User: On carbonic anhydrase, the binder covers a surface made of one helix and the loop after it, with a few more loop residues at the edge. What holds the two together at the start?
Target, carbonic anhydrase (possibly one domain of it): MILKEILAANKLFVSEYKDLIKKVSSKPKKQVAIFTCMDTRLVEFLEPALGIRRGDAKIIKNAGNTIRDGCTDVIRSLAAAVYLMGVKEILVIGHLDCGMATVEEGVLITRMREAGVPEEELQNMNILAWIGSFNDTEENIRHAVETIRRSPLIPREVPVHGLLFCPDNGEIRVVVNGYAPNTEG
Starting binder, 71 residues: MTKDEKEFEKAKKLAEKMIKRLLKKKAPNESIIGFLKIIYDNFAYDAEDEELIDELGQFIDELLRKYGVIQ

A model of the two together, with the target as the first chain:
């Protein structure tokens, strides 16, 4: 049972950490906020690939690093990072082989129904839009960057960059250079 | 010695003491790796000398290999 395993690991951690205690500021040392995917392959792999250590950055994650129409939670978290925690730059980091790029609508609906989701709920939603699925990883990154840039709640002087990460080998490619003028619009 | 050099030597001694203690307690390899990473991160947080940060990382990797915690 995962809770029992977690509590046991925590007991060992606390007993040994007392000799290692380090006060770390909640303000990110590199003054950056990263919005990225919750994909398990990024945990403890993306950070070293970027040279990011404990205390360096704010990290915000959701399924597919997607900002859906009408959803404010990502913007709210980024605004808090900028206004309250001294963040000066924002990175949107998507990745190759993202599960949100291959969502099968029928499979998702079937599994939700089998789990007891009421049929009325299933009939009243656009489920692919709701889950935030996308067909093109780079366009999803561009869309998130543009959504952040257009928000009146994010200062215009804050650069917003878009990066594509390879979970297999750790390579990064720039999709949007946030220092470049936005000529599209 | 510079401040970073003094802290580097302290970090190496702490890593050696920690890995021996955790092995004696039969801690899982994942836990040993995690605590040595904390030693590295604590040093890197204040350190200005990037070469020493890299050197501590190499020392810790070699230490983990020496004791068979990683391959």
């Amino acid at each position: 049972m995962i809770l029992k395993e977690i509590l046991a690991a925590n007991k060992l951690f606390v007993s040994e950490y007392k000799d290692l205690i380090k006060k770390v500021s909640s303000k990110p040392k590199k003054q950056v906020a990263i919005f990225t995917c919750m994909d398990t392959r990024l945990v403890e792999f993306l950070e070293p690939a970027l040279g990011i250590r404990r205390g360096d950055a704010k990290i915000i994650k959701n399924a597919g690093n997607t900002i859906r129409d009408g959803c404010t939670d990502v913007i709210r978290s980024l605004a808090a990072a900028v206004y309250l925690m001294g963040v000066k730059e924002i990175l949107v980091i998507g990745h190759l082989d993202c599960g949100m790029a291959t969502v099968e609508e029928g499979v998702l609906i079937t599994r939700m129904r089998e789990a007891g989701v009421p049929e009325e709920e299933l009939q009243n939603m656009n489920i692919l839009a709701w889950i935030g699925s996308f067909n093109d990883t780079e366009e999803n990154i561009r869309h998130a960057v543009e959504t952040i840039r257009r928000s009146p709640l994010i200062p215009r002087e804050v650069p917003v960059h878009g990066l594509l990460f390879c979970p297999d080998n750790g390579e990064i490619r720039v999709v949007v250079n946030g220092y470049a003028p936005n000529t599209e619009g | 010695m510079t401040k970073d050099e003094k802290e580097f030597e302290k970090a190496k001694k702490l890593a050696e003491k920690m890995i021996k203690r955790l092995l004696k307690k039969k801690a899982p390899n994942e836990s040993i790796i995690g605590f040595l990473k904390i030693i590295y991160d604590n040093f890197a947080y204040d350190a200005e000398d990037e070469e020493l940060i890299d050197e501590l990382g190499q020392f810790i990797d070699e230490l983990l290999r020496k004791y068979g915690v990683i391959q």

Expert: The target's helix offers greasy Phe13 and Tyr17 beside acidic Glu16, and its loop adds Asp19, Leu20 and Lys22. On the binder's helix 1, Leu14 and Met18 pack on the target's Leu20, while Arg21 and Lys25 form salt bridges with its acids. On helix 2, Phe35, Ile38 and Ile39 cover the greasy patch, and Tyr40, Asn42, Tyr45 and Asp46 reach Arg53 and the lysine-bearing loop. All structures and all directions of binding change here are computed, and no measurement confirms them.

User: Take the candidate with p.Leu22Ile and p.Asn42Glu. In the baseline, the binder's Leu22 packs on the target's Glu16, and Asn42 packs on Lys22 and hydrogen-bonds to the backbone of Leu20. Which way does affinity move?

Expert: Downward; affinity is predicted to drop a great deal, so the baseline stays. The model gives no reliable placement for this binder, so new contacts can't be read. A negative charge at 42 might be expected to suit Lys22, so the contacts don't explain the result, and the two edits aren't separated.

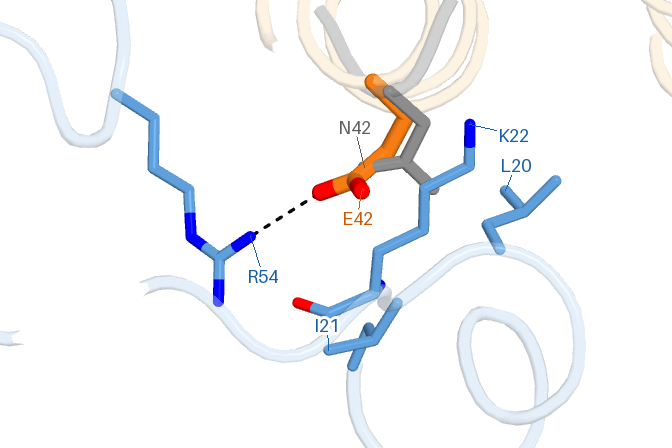
Close-up of p.Asn42Glu, old side chain gray and new one orange, with target residues Leu20, Ile21, Lys22 and Arg54 in blue. These views use one predicted model apiece and draw its polar contacts as dashes; the discussion ignores those that don't recur across predictions.

User: My supervisor wants this checked: is the p.Ile38Trp and p.Asp41Tyr candidate a better binder than the baseline? Ile38 packs on the target's Phe13, Tyr17 and Leu20; Asp41 only grazes Arg53 and Arg54.

Expert: No, it's predicted to be a much poorer binder, and neither edit is kept. Again the model can't settle on a pose. Tryptophan is far larger than isoleucine and may not fit against that greasy patch, though the tyrosine could share the blame.

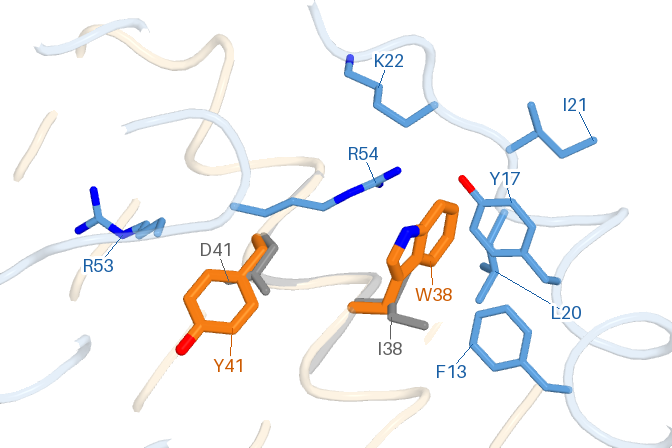
Close-up of p.Ile38Trp and p.Asp41Tyr, laid onto the earlier design's pose, with target residues Phe13, Tyr17, Leu20 and Arg53 among those drawn.

User: With p.Met18Leu and p.Phe35Glu, how does the binder compare? Met18 packs on the target's Leu20, and Phe35 on Phe13, Glu16 and Leu20.

Expert: It is expected to bind far worse than the baseline, which is unchanged. No trustworthy interface remains to describe. The likelier culprit is position 35, where a charged side chain replaces a greasy one facing Phe13, but the pair was only judged together.

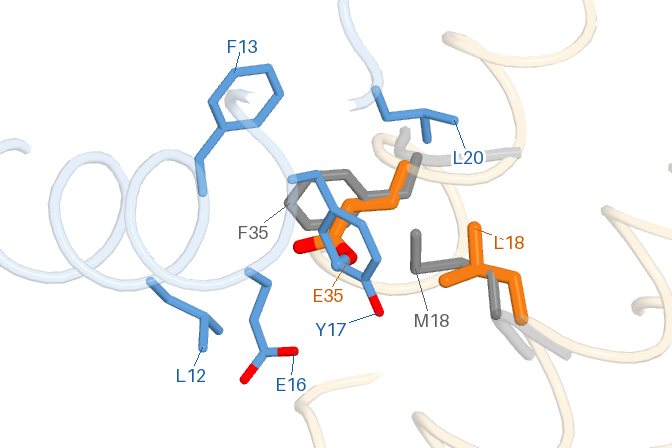
Close-up of p.Phe35Glu and p.Met18Leu, with target residues Leu12, Phe13, Glu16, Tyr17 and Leu20 drawn.

User: And p.Arg21Lys with p.Lys25Arg? Arg21 forms salt bridges with the target's Glu16 and Asp19, and Lys25 with Glu16. In which direction does affinity shift?

Expert: Neither; affinity is likely unchanged by the prediction, and the baseline keeps its original residues. Lys21 still pairs with Glu16 and Asp19, and Arg25 with Glu16. Both swaps preserve the positive charge, which is probably what these acids need.

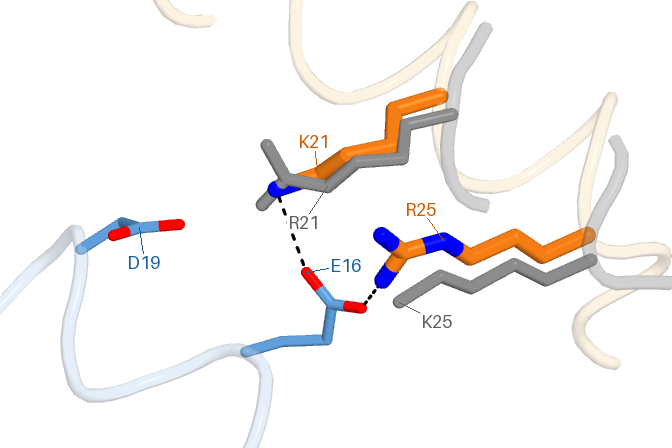
Close-up of p.Arg21Lys and p.Lys25Arg, with target residues Glu16 and Asp19 drawn.

User: Now p.Phe35Leu alone, at the position that packs on the target's Phe13, Glu16 and Leu20. Is it a better binder than the baseline?

Expert: Yes, it's the better binder by prediction, and Leu35 carries forward. It still packs on Phe13 and Glu16, though no longer on Leu20. Elsewhere, the binder's Asp41 now packs on the target's Arg54, Ile53 packs on Arg53, and Glu50 forms a salt bridge with Arg53. Perhaps the smaller greasy side chain lets the binder settle closer.

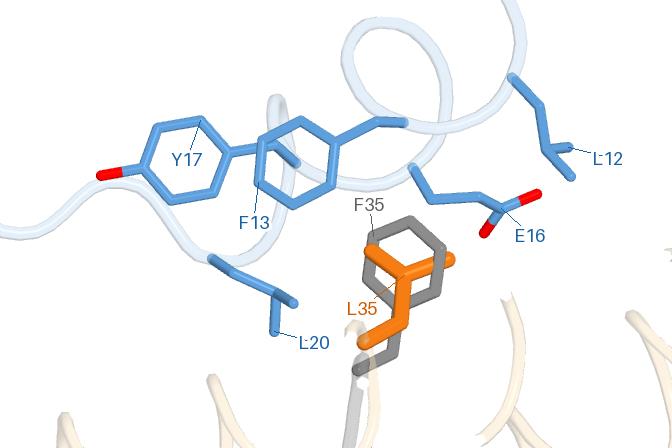
Close-up of p.Phe35Leu, with target residues Leu12, Phe13, Glu16, Tyr17 and Leu20 drawn.

User: On this new baseline, consider p.Ile38Trp and p.Asp41Tyr again. Ile38 still packs on the target's Phe13, Tyr17 and Leu20, and Asp41 now packs on Arg54. How does binding compare?

Expert: It is modelled as far worse than the baseline, which stays. The complex again lacks a dependable pose. The size of tryptophan remains a plausible cause, and the smaller residue at 35 doesn't rescue the pair.

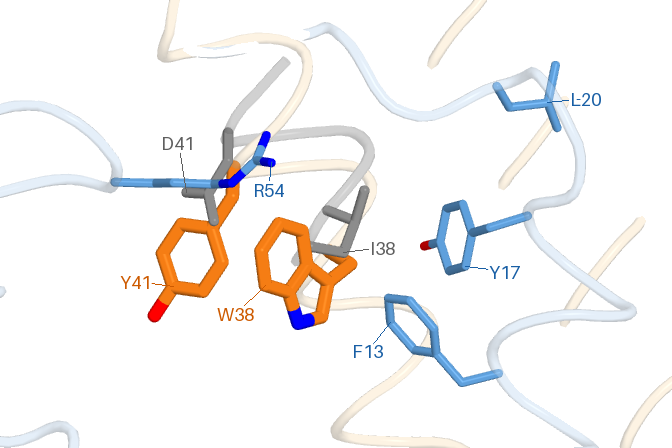
Close-up of p.Ile38Trp and p.Asp41Tyr, with target residues Phe13, Tyr17, Leu20 and Arg54 drawn.

User: What does p.Tyr40Gly do to affinity? Tyr40 packs on the target's Arg53.

Expert: Neither raises nor lowers it; affinity is predicted to stay about the same, and Tyr40 stays in the baseline. Gly40 makes no lasting contact with the target, and the contacts of Asp41, Glu50 and Ile53 with the two arginines vanish too. This suggests that these edge contacts add little to the prediction.

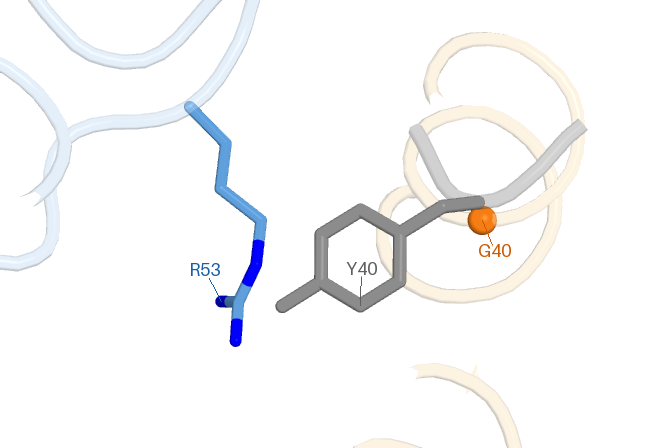
Close-up of p.Tyr40Gly, with target residue Arg53 drawn.

User: Is the p.Leu35Lys and p.Asn42Thr candidate a better binder? Leu35 packs on the target's Phe13 and Glu16; Asn42 packs on Lys22 and hydrogen-bonds to the backbone of Leu20.

Expert: No, it's a much poorer binder by prediction, and the baseline holds. The model can't place it with confidence. Lysine could in principle pair with Glu16, but a charge facing Phe13 probably costs more. Thr42 may contribute as well.

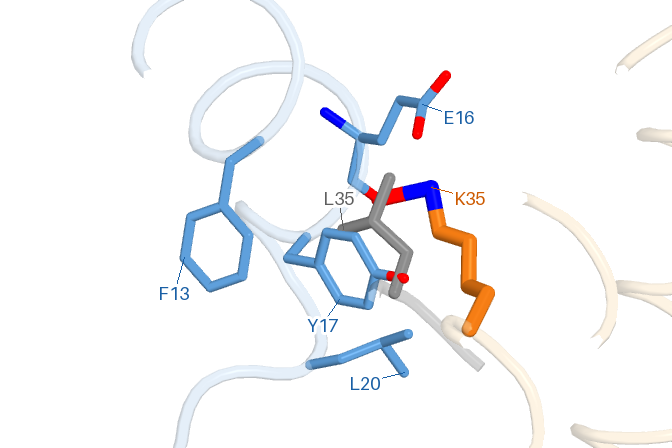
Close-up of p.Leu35Lys, with target residues Phe13, Glu16, Tyr17 and Leu20 drawn.

User: Following p.Ser31Thr and p.Ile53Leu, how does the binder compare? Ser31 hardly meets the target's Leu12, while Ile53 packs on Arg53.

Expert: It is predicted to bind worse than the baseline, so both edits are dropped. Thr31 gains packing on Leu12, but Leu53 only grazes Arg53, and the contacts of Asp41 and Glu50 are lost. Those same losses accompany p.Tyr40Gly at no predicted cost, so the contacts don't account for this drop.

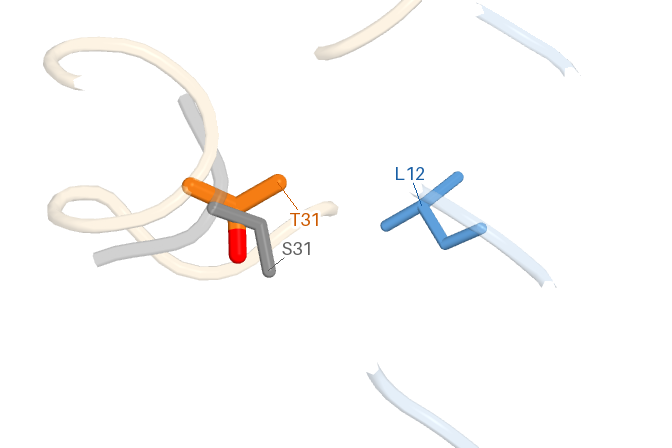
Close-up of p.Ser31Thr, with target residue Leu12 drawn.

User: Which way does p.Ile38Trp with p.Asn42Gly push affinity? Ile38 sits on the target's Phe13, Tyr17 and Leu20, and Asn42 on Lys22 and the backbone of Leu20.

Expert: Downward, and strongly, according to the prediction; the baseline stands. No pose is reliable enough to read. Tryptophan's bulk is one likely problem, and glycine also removes the side chain that bonds at Leu20.

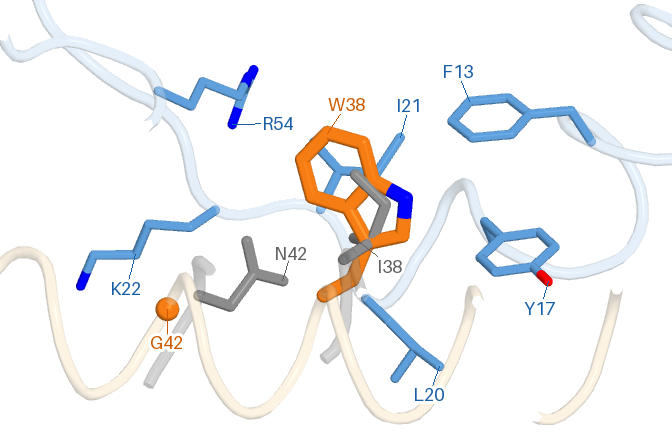
Close-up of p.Ile38Trp and p.Asn42Gly, with target residues Phe13, Tyr17, Leu20 and Lys22 among those drawn.

User: Then p.Ile38Phe by itself, at the same spot against the target's Phe13, Tyr17 and Leu20: a better binder than the baseline?

Expert: No, it's predicted to be a far poorer one, and Ile38 remains. This time the pose is readable. Phe38 packs on Phe13, Tyr17, Ile21 and Arg54 but loses Leu20, as do the binder's Met18 and Ile39. Leu35 gains contacts with Leu12 and Tyr17. The bigger aromatic side chain probably disturbs the packing around Leu20.

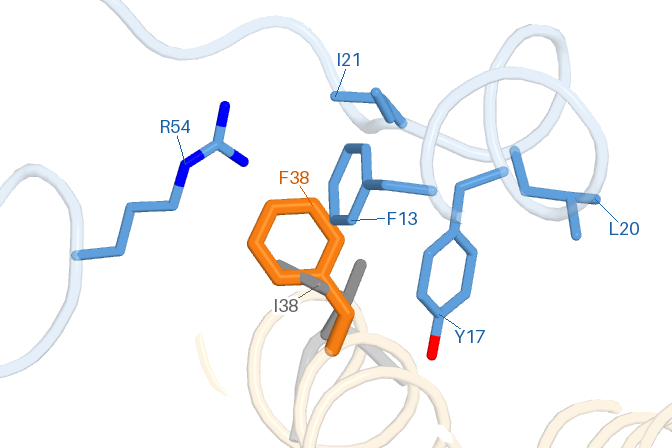
Close-up of p.Ile38Phe, with target residues Phe13, Tyr17, Leu20, Ile21 and Arg54 drawn.

User: With p.Met18Lys and p.Asp41Ser, how does binding compare? Met18 packs on the target's Leu20, and Asp41 on Arg54.

Expert: It is expected to bind better than the baseline, and both edits carry forward. Lys18 keeps its packing on Leu20, forms salt bridges with Glu16 and Asp19, and hydrogen-bonds to the backbone of Glu16. Ser41 hardly meets Arg54, and the binder's Lys37 gains a salt bridge with Glu44. A positive charge beside two acids is a plausible reason, though the edits aren't tested apart.

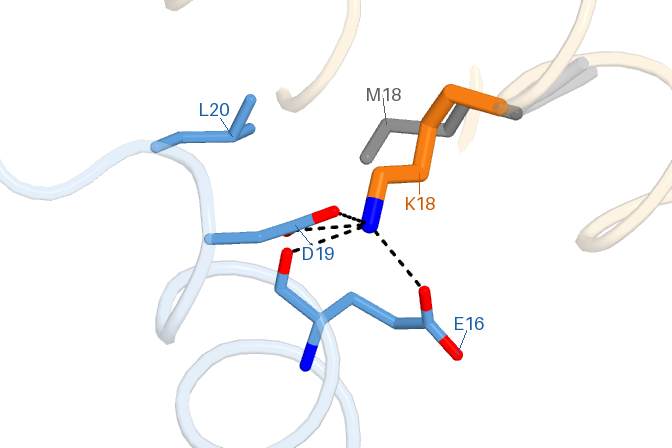
Close-up of p.Met18Lys, with target residues Glu16, Asp19 and Leu20 drawn.

User: What direction does p.Tyr45Arg give? Tyr45 packs on the target's Lys22, Val24 and Lys29, and hydrogen-bonds to the backbone of Ser25; its own backbone bonds to Lys29.

Expert: Downward; affinity is predicted to fall sharply, and Tyr45 stays. Arg45 keeps the backbone bond to Lys29 and some packing on Lys22, but loses Val24 and Ser25. Its positive charge lies near that of Lys22, a likely source of repulsion. The binder's Glu50 and Ile53 also lose Arg53.

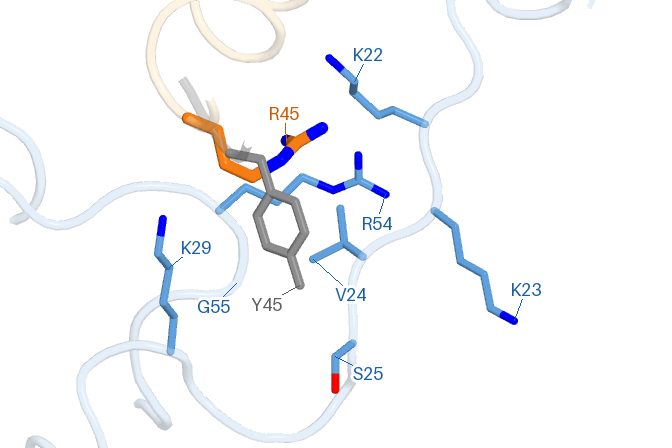
Close-up of p.Tyr45Arg, with target residues Lys22, Val24, Ser25 and Lys29 among those drawn.

User: Is the p.Pro28Ser and p.Ile38Phe candidate the better binder? Pro28 just touches the target's Leu12, and Ile38 packs on Phe13, Tyr17 and Leu20.

Expert: No, it's a far poorer binder in the prediction, and the baseline is unchanged. Ser28 has no stable contact. Phe38 again swaps Leu20 for Ile21 and Arg54, while Lys18 loses Asp19 and Leu20. Since phenylalanine alone does similar harm on the earlier baseline, its size is the likelier cause.

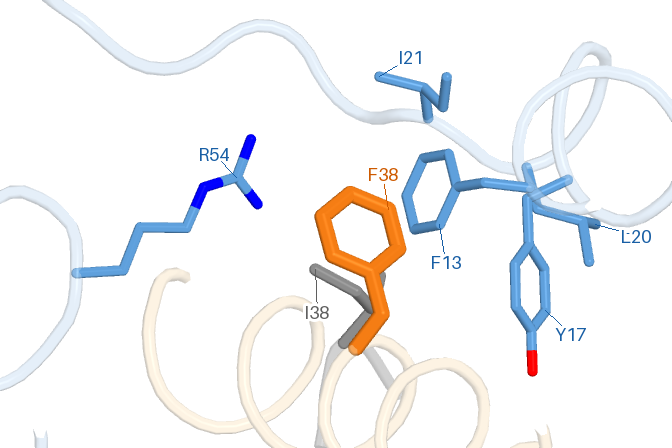
Close-up of p.Ile38Phe, with target residues Phe13, Tyr17, Leu20, Ile21 and Arg54 drawn.

User: After p.Lys18Asn and p.Glu50Tyr, how does the binder compare? Lys18 pairs with the target's Glu16 and Asp19 and packs on Leu20; Glu50 pairs with Arg53.

Expert: Its predicted binding is far worse, so neither edit is kept. The model offers no clear pose. Each edit removes a charge that faces an opposite one on the target, which may be why, but their shares can't be divided.

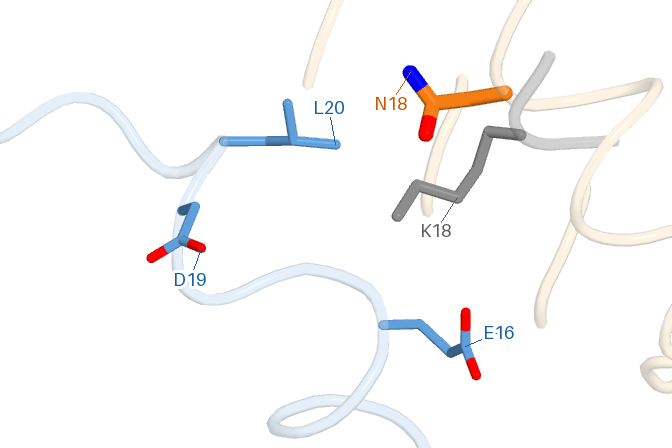
Close-up of p.Lys18Asn, with target residues Glu16, Asp19 and Leu20 drawn.

User: Where does affinity go with p.Leu14Gln and p.Ile38Val? Leu14 packs on the target's Leu20, and Ile38 on Phe13, Tyr17 and Leu20.

Expert: Upward; affinity is predicted to rise, and both edits join the baseline. Val38 keeps all three contacts, Gln14 only brushes Asp19 and Leu20, and the binder's Asn42 gains a hydrogen bond to Arg54. Valine is slightly smaller yet still greasy, which seems to suit this patch, but the gain belongs to the pair.

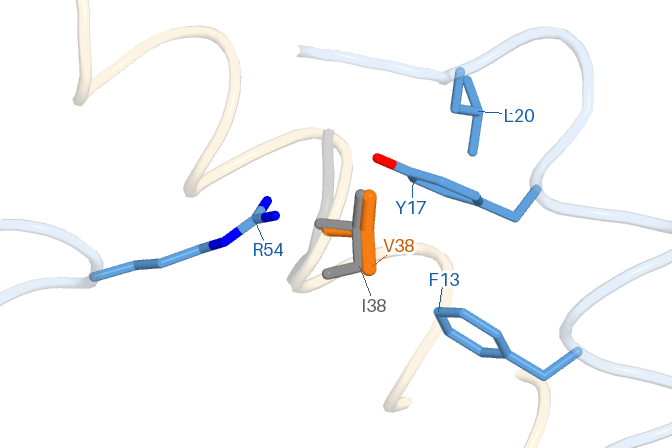
Close-up of p.Ile38Val, with target residues Phe13, Tyr17, Leu20 and Arg54 drawn.

User: Is p.Lys18His with p.Asn42Glu better than this baseline? Lys18 pairs with the target's Glu16 and Asp19, and Asn42 touches Leu20, Lys22 and Arg54.

Expert: No, it's predicted to be a much poorer binder, and the baseline stays. No pose can be trusted. Histidine is less reliably charged than lysine, which may weaken the pairing with the acids; the part played by Glu42 is unclear.

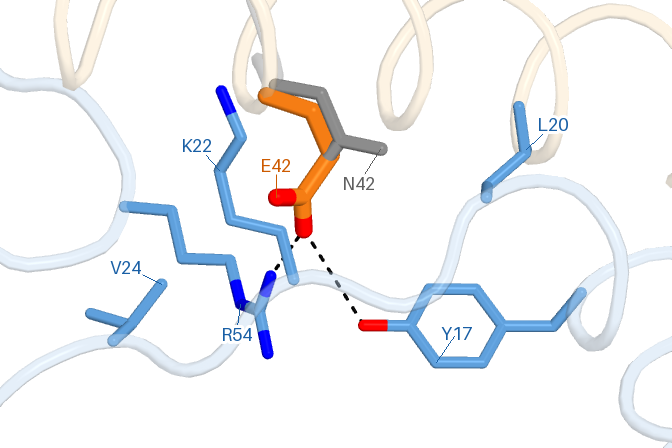
Close-up of p.Asn42Glu, with target residues Tyr17, Leu20, Lys22, Val24 and Arg54 drawn.

User: And p.Lys18Ile with p.Asn42Asp, at those same two positions and contacts: how does it compare?

Expert: It is modelled as binding far worse, and the baseline is kept. Asp42 gains a salt bridge with the target's Arg54 and hydrogen bonds to Tyr17 and the backbone of Lys22, but loses its bond at Leu20. Ile18 packs only on Tyr17. Losing lysine's charge beside Glu16 and Asp19 probably outweighs the new contacts.

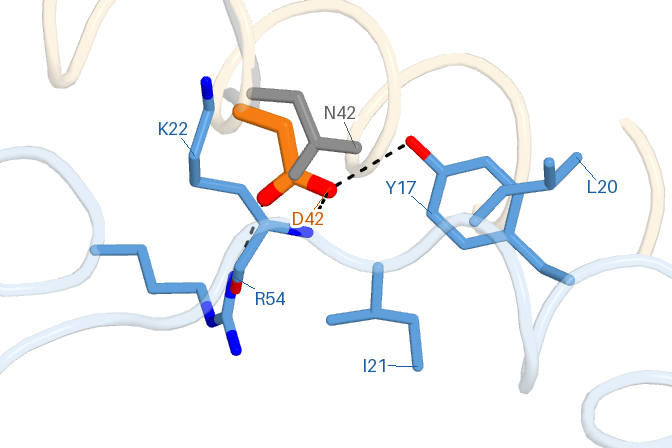
Close-up of p.Asn42Asp, with target residues Tyr17, Leu20, Ile21, Lys22 and Arg54 drawn.

User: Which design comes out on top?

Expert: The last baseline, which carries p.Leu14Gln, p.Met18Lys, p.Phe35Leu, p.Ile38Val and p.Asp41Ser. It is predicted to bind far better than the starting design, with a confident modelled interface.
Final binder: MTKDEKEFEKAKKQAEKKIKRLLKKKAPNESIIGLLKVIYSNFAYDAEDEELIDELGQFIDELLRKYGVIQ

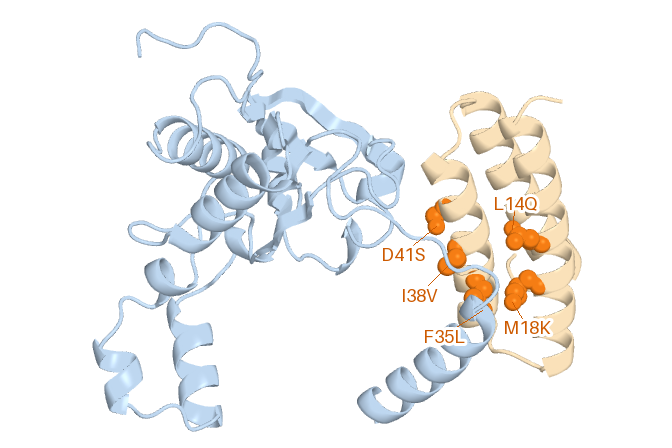
The whole final complex, target pale blue and binder pale orange, with the side chains that differ from the start as orange spheres.

User: What does this target want from a binder, then?

Expert: The predictions favor positive charge on helix 1 facing the target's Glu16 and Asp19. Lysine suits position 18, and lysine or arginine serves at 21 and 25. Against Phe13, Tyr17 and Leu20, they favor compact greasy side chains: leucine at 35 and valine or isoleucine at 38. Tyrosine at 45 suits the lysine-bearing loop.

Asparagine at 42 looks worth keeping, since every candidate that replaces it fares far worse, but each also changes another residue. The gains at 18 and 38 likewise come from pairs. Position 40 looks tolerant, as glycine there costs nothing in the prediction.

What to avoid is clearer: phenylalanine or tryptophan at 38, a charge at 35, and arginine at 45 beside Lys22. New contacts alone are a poor guide, because several candidates gain some and are still predicted to bind far worse.